# Fitting a minibinder to a PepSY-like protein

The surface this binder covers spans helices, strands and loops, and mixes hydrophobic side chains with charged and polar ones. It belongs to a beta-lactamase-inhibitor-like PepSY-like domain-containing protein from Mucilaginibacter. Every structure and outcome here is a model's prediction, plausible but untested by experiment.

Target sequence: MKTACLTLLIALLGLNALAQDSLEIKYPKTYKAVYKTVHALPEVKDFLTSAKNSKPVAAINGPNNSWHNYWEVQVGLSNLDMLRTNFHLFVNPKTLRVYYLDEYDDGNGLNFKLITLQQWRKWRSTKAWQKMHKYKNGELVTDTN

Starting binder, 77 residues: MIILEDFIKILNPREKLAVRVDGKDYYIKSVADTFEYLKKNGLEELLKYKVIDVSFEPLKAEGDLAIYNVVEVKKID

The predicted pose of the binder on its target:
Amino acid sequence: MKTACLTLLIALLGLNALAQDSLEIKYPKTYKAVYKTVHALPEVKDFLTSAKNSKPVAAINGPNNSWHNYWEVQVGLSNLDMLRTNFHLFVNPKTLRVYYLDEYDDGNGLNFKLITLQQWRKWRSTKAWQKMHKYKNGELVTDTN
Amino acid sequence: MIILEDFIKILNPREKLAVRVDGKDYYIKSVADTFEYLKKNGLEELLKYKVIDVSFEPLKAEGDLAIYNVVEVKKID
Repeated sequence: MKTACLTLLIALLGLNALAQDSLEIKYPKTYKAVYKTVHALPEVKDFLTSAKNSKPVAAINGPNNSWHNYWEVQVGLSNLDMLRTNFHLFVNPKTLRVYYLDEYDDGNGLNFKLITLQQWRKWRSTKAWQKMHKYKNGELVTDTN
Repeated sequence: MIILEDFIKILNPREKLAVRVDGKDYYIKSVADTFEYLKKNGLEELLKYKVIDVSFEPLKAEGDLAIYNVVEVKKID
């Protein structure tokens, strides 16, 4: 059991590393632009600095077909030989606009929504963000039923 | 430098969290519960502490071993 779990974790880390090397070779300009954009974000800088002793990473996984082929970036910790994502970003490779993946419970189960960086910065300081929430007409609401 | 109340806003609200201060861990079931937990337990001052480390650790809370996001904080001098 424990040996199998460790082997699976190592395989997952190895797979991510191979994907990043391939992307940088295949899409060098886009990879560099996404890297620069993500590493300039205060949220990423603050996380990487605060977590410096825990092998923090902003892992660029490339286009995700479930999210408009935007480039997925996982910001998290790689200590214990696996990636633990603390927040998920998506980057439009043409405009370099950054989106945040909100993983939320609206009372009917787990949901996912891409919101703009500006919406994330606005909403994450509200009580509604901390609670069970949903979206109505593109706005964050707390329907606590 | 970032303080705890700002740092928890960039974490996923559903993630497990432990706040570490002076070697003691306060187990918070999820990031979303942080403000309420600290208020109910008379620990609101921790929200103004600076974040000095973030880790991903297996911890034993209430008899069960689970993996936590551990945020270590220290009072600003």

Each variant is built on, and compared with, the working design, meaning the best one so far. Edits always refer to the binder.

## 1. K9L

Lys9, in the binder's first helix, rests against the target's Arg124 and Ser125. With K9L as the only difference, would predicted binding stay the same?

Result: No, it increases, and K9L enters the working design. Leucine keeps the same neighbors, so the gain may come from removing a positive charge beside the target's arginine.

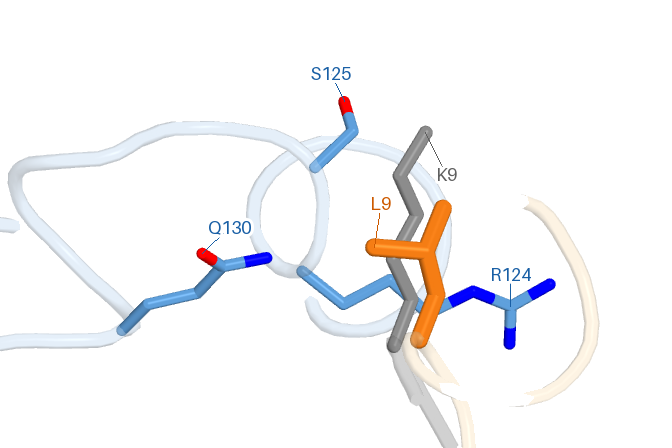
K9L near target Arg124, Ser125 and Gln130, with the old side chain gray, the new one orange and target residues blue. The close-ups each come from a single predicted structure, whose polar contacts are dashed; only those that persist from model to model count as bonds in the text.

## 2. A32L and F56M

Ala32, in the second helix, touches target Gln130, while Phe56, on the third strand, lies against target Leu77 and Arg84. If the budget covers only improvements, does A32L with F56M qualify?

Result: It doesn't; predicted binding is flat. The old contacts persist, Met56 adds target Leu80 and a backbone hydrogen bond to Asn79, and binder Ile67 also reaches Leu80, all without evident benefit.

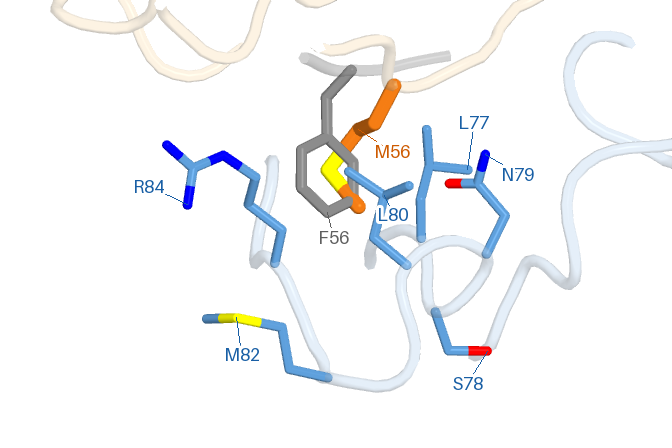
F56M among target Leu77, Asn79, Leu80 and Arg84.

## 3. F56N

F56N replaces the same ring, beside target Leu77 and Arg84, with a small polar amide. Does it make a weaker binder?

Result: Not weaker; it is predicted to be stronger, and F56N is kept. The new contacts match those seen with methionine, so they don't explain the gain. Perhaps a polar side chain better suits a site bordered by target Asn79 and Arg84.

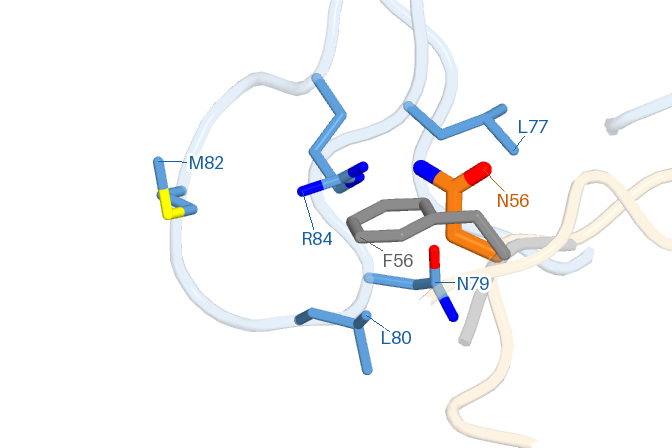
F56N beside target Leu77, Asn79, Leu80 and Arg84.

## 4. P13R and V54F

Pro13, in a loop, touches target Trp129. Val54, on the third strand, sits against target Ser50 and Ala51, its backbone hydrogen-bonded to Ser50 and Ser54. Do P13R and V54F improve on the working design?

Result: Yes, predicted binding improves, and both are carried forward. Arg13 forms a salt bridge with target Asp102, hydrogen-bonds to the Glu103 backbone and lies along Trp129 and Gln130. Phe54 keeps valine's contacts and extends to target Phe47, Leu77 and Asn86. Charge pairing and fuller hydrophobic packing could both help, but their shares cannot be separated.

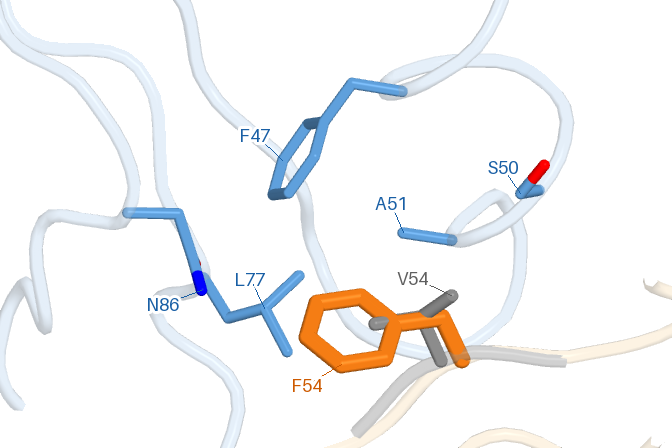
V54F among target Phe47, Ser50, Ala51, Leu77 and Asn86.

## 5. N56E

Asn56 now touches target Leu77 and Leu80, with a backbone hydrogen bond to Asn79. Would N56E leave binding unchanged?

Result: Yes, the prediction is about the same, so Asn56 stays. Glutamate forms a salt bridge with target Arg84, but the Leu80 and Asn79 contacts disappear, possibly an even trade.

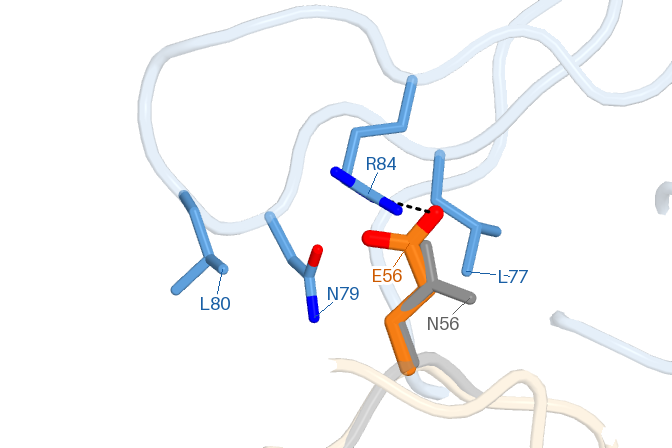
N56E near target Leu77, Asn79, Leu80 and Arg84.

## 6. R14M

Arg14, in a loop, only grazes target Asp105 and Leu110. Does R14M earn a place in a budget reserved for gains?

Result: It doesn't; computed binding is level. Methionine settles against target Tyr104 and Leu110, but this position seems to contribute little either way.

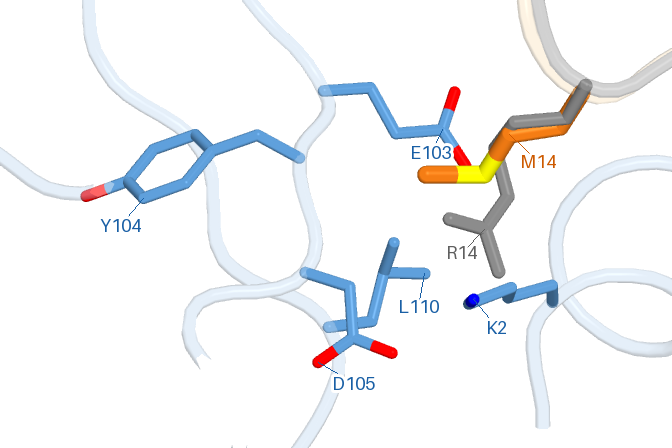
R14M near target Tyr104, Asp105 and Leu110.

## 7. R13N and D53S

Arg13 engages target Asp102, Glu103, Trp129 and Gln130, whereas Asp53, on the third strand, brushes target Ser50 and Asn53. Do R13N and D53S weaken the binder?

Result: Yes, it is predicted to be far weaker, and both edits are dropped. The model cannot place this variant reliably, leaving no new contacts to read. Losing arginine's charge and reach is the likelier cause, though neither edit is tested alone.

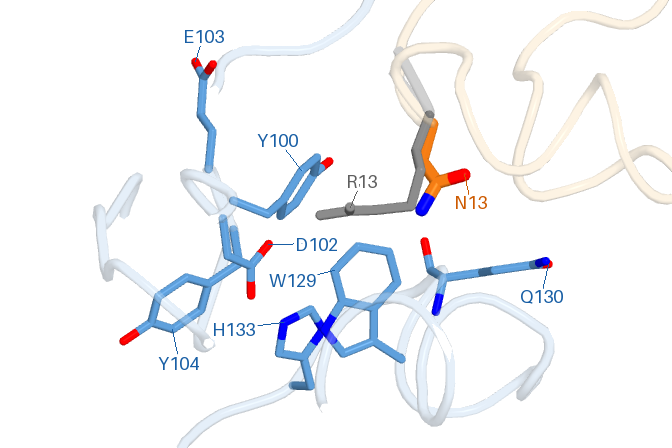
R13N, laid onto the earlier design's pose, near target Asp102, Glu103, Trp129 and Gln130.

## 8. D53E and N56D

Asp53 skims target Ser50 and Asn53, and Asn56 meets target Leu77, Asn79 and Leu80. Is binding better with D53E and N56D?

Result: No, predicted binding is on a par. Glu53 remains peripheral. Asp56 keeps its neighbors and adds a salt bridge to target Arg84, perhaps offset by binder Asn69 losing its hydrogen bond to target Asn86.

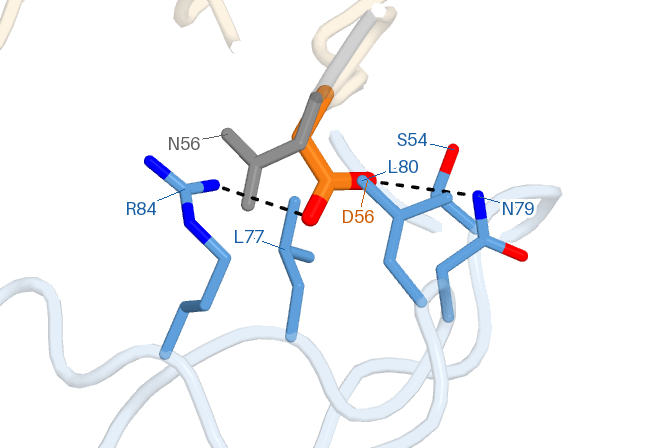
N56D beside target Leu77, Asn79, Leu80 and Arg84.

## 9. L9K and F54Y

Leu9 lies against target Arg124 and Ser125, and Phe54 nestles among target Phe47, Ser50, Ala51, Leu77 and Asn86. With L9K and F54Y, would binding hold steady?

Result: No, it falls steeply in the model, and neither is kept. Lys9 hydrogen-bonds to target Ser125 and Tyr54 to target Asn86, while binder Asn12 and Asn69 lose their bonds to Asn86. The added hydroxyl may disrupt that network, though this variant alone cannot assign blame.

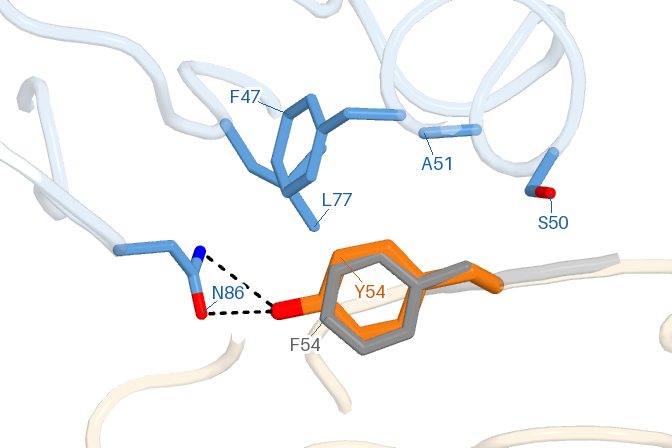
F54Y among target Phe47, Ser50, Ala51, Leu77 and Asn86.

## 10. L9K

Here L9K comes alone, replacing the leucine beside target Arg124 and Ser125. Would it qualify as an improvement worth paying for?

Result: No; predicted binding is flat, and Leu9 stays. Lysine hydrogen-bonds to the target's Arg124 backbone and reaches Trp129, which may compensate for its charge. Leucine's earlier advantage thus seems to depend on context, and the previous loss points to F54Y, alone or combined with lysine.

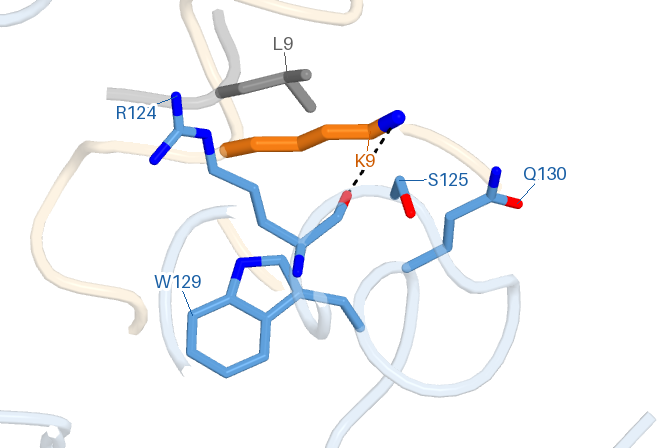
L9K near target Arg124, Ser125 and Trp129.

## 11. I67L

Ile67, on the fourth strand, leans on target Leu80 and Arg84. Is the I67L variant a weaker binder?

Result: Not weaker, just equivalent in the model, and it is set aside. The similarly hydrophobic leucine keeps both neighbors, although binder Asn56 loses touch with target Asn79 and Leu80.

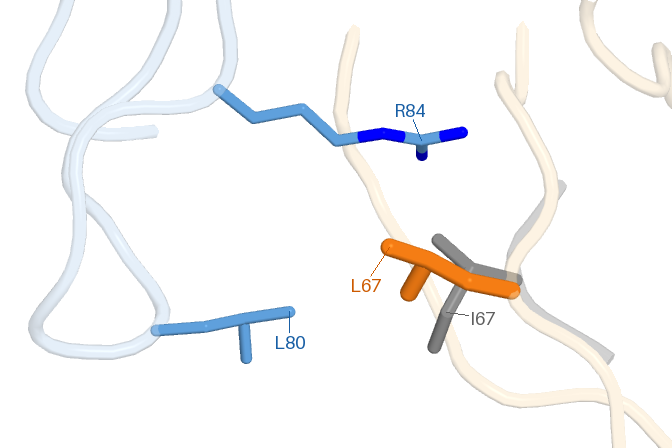
I67L against target Leu80 and Arg84.

## 12. D53E

Asp53 makes only glancing contact with target Ser50 and Asn53. Does D53E by itself improve binding?

Result: No, the prediction is comparable. The longer acid still hardly meets the target, which probably explains the indifference.

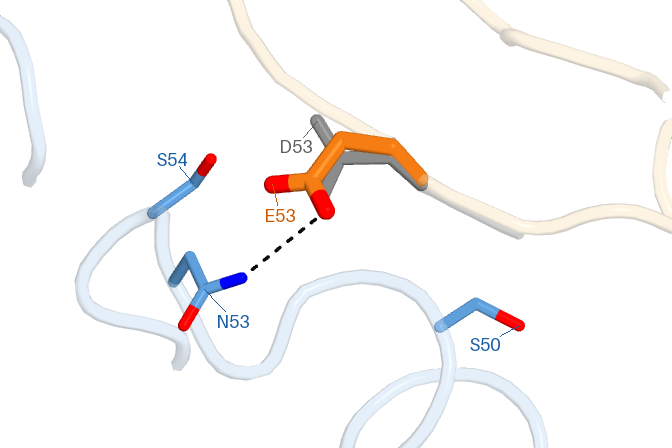
D53E near target Ser50, Asn53 and Ser54.

## 13. N56H

N56H puts a polar ring where asparagine meets target Leu77, Asn79 and Leu80. Would binding remain the same?

Result: Yes, as predicted it barely moves, so Asn56 stays. Histidine adds contact with target Arg84 and a hydrogen bond to Asn86. Various polar side chains appear interchangeable here.

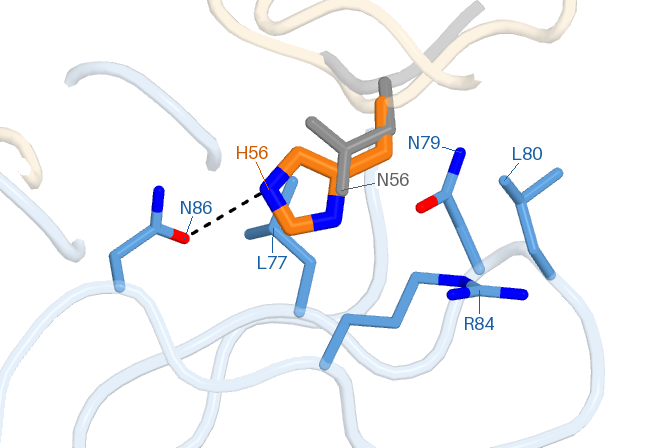
N56H among target Leu77, Asn79, Leu80, Arg84 and Asn86.

## 14. L9K and N56L

Leu9 touches target Arg124 and Ser125, and Asn56 touches target Leu77, Asn79 and Leu80. If only gains are funded, does L9K with N56L qualify?

Result: It doesn't; predicted binding drops sharply. Lys9 hydrogen-bonds to target Ser125, Leu56 adds contact with target Arg84, and binder Ile10 loses target Phe47 and Phe87. Since L9K alone is neutral, N56L or the pairing is implicated. That fits a polar preference at position 56, though the local contacts don't explain the drop.

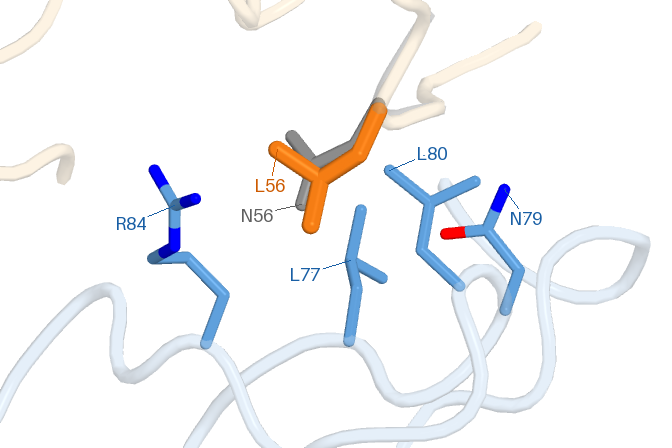
N56L beside target Leu77, Asn79, Leu80 and Arg84.

## 15. L9E

L9E brings a negative charge to where leucine rests on target Arg124 and Ser125. Does it weaken binding?

Result: Yes, the binder is predicted to be weaker, and Leu9 stays. Glutamate forms a salt bridge with target Arg124, but binder Asn69 loses its bond to target Asn86. The new pairing may not repay the cost of stripping water from the acid.

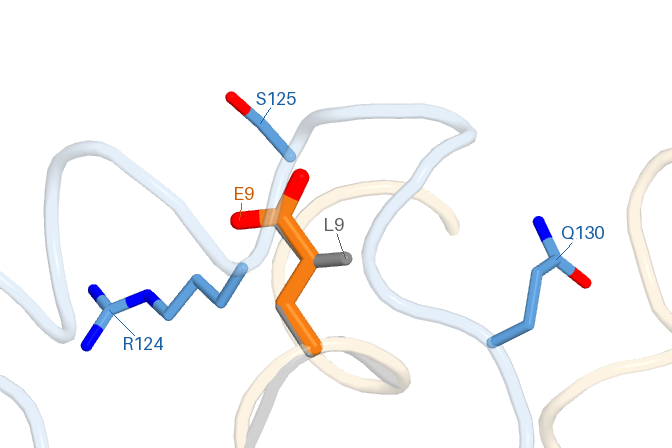
L9E near target Arg124, Ser125 and Gln130.

## 16. N69Q

Asn69, on the fourth strand, hydrogen-bonds to target Asn86. Does N69Q bind better than the working design?

Result: No, computed binding is on a par. Glutamine makes the same bond, suggesting that either amide serves.

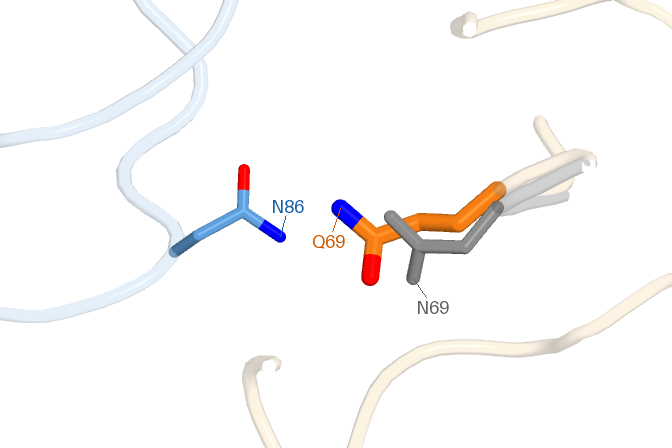
N69Q beside target Asn86.

## 17. I10L

Ile10, in the first helix, fits against target Glu43, Phe47, Phe87 and Trp120. With I10L as the sole difference, would binding stay the same?

Result: Yes, it is predicted to hold level, and Ile10 stays. Leucine loses Phe47 but keeps the rest, apparently covering this aromatic patch well enough.

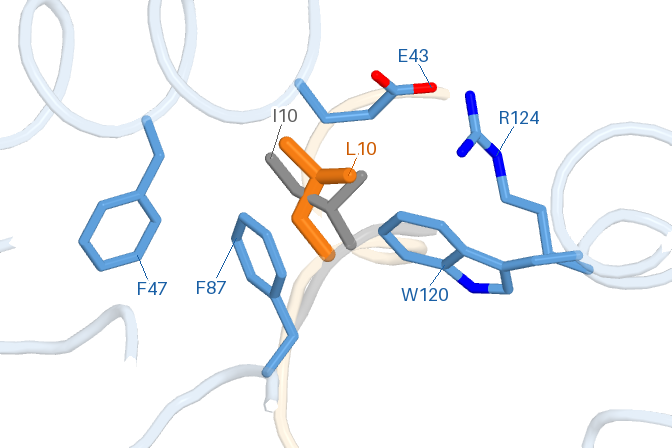
I10L among target Glu43, Phe47, Phe87 and Trp120.

## The final design

The best design is variant 4, carrying K9L, P13R, V54F and F56N. It is predicted to bind far better than the starting binder, with a confidently modelled interface.

Final sequence: MIILEDFILILNRREKLAVRVDGKDYYIKSVADTFEYLKKNGLEELLKYKVIDFSNEPLKAEGDLAIYNVVEVKKID

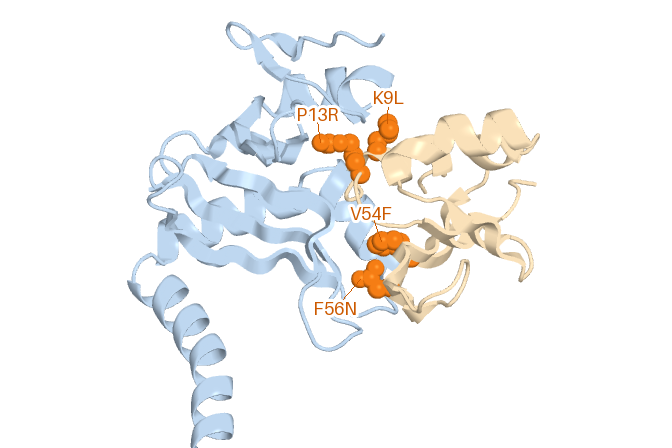
The final complex, with the target pale blue, the binder pale orange and side chains that differ from the start as orange spheres.

## What this target wants

The predictions favor arginine at binder position 13, reaching target Asp102, and phenylalanine at 54, against target Phe47 and Leu77, although their benefit is seen only jointly. Position 56 favors a polar side chain, and position 9 leucine, with lysine tolerated in some contexts. Isoleucine or leucine serves at 10 and 67, and an amide at 69 maintains the bond to target Asn86. Positions 14 and 53 appear to offer little.

The predictions argue against glutamate at 9 and, on evidence from paired edits, against asparagine at 13, tyrosine at 54 and leucine at 56. An added salt bridge is no guarantee of better predicted binding.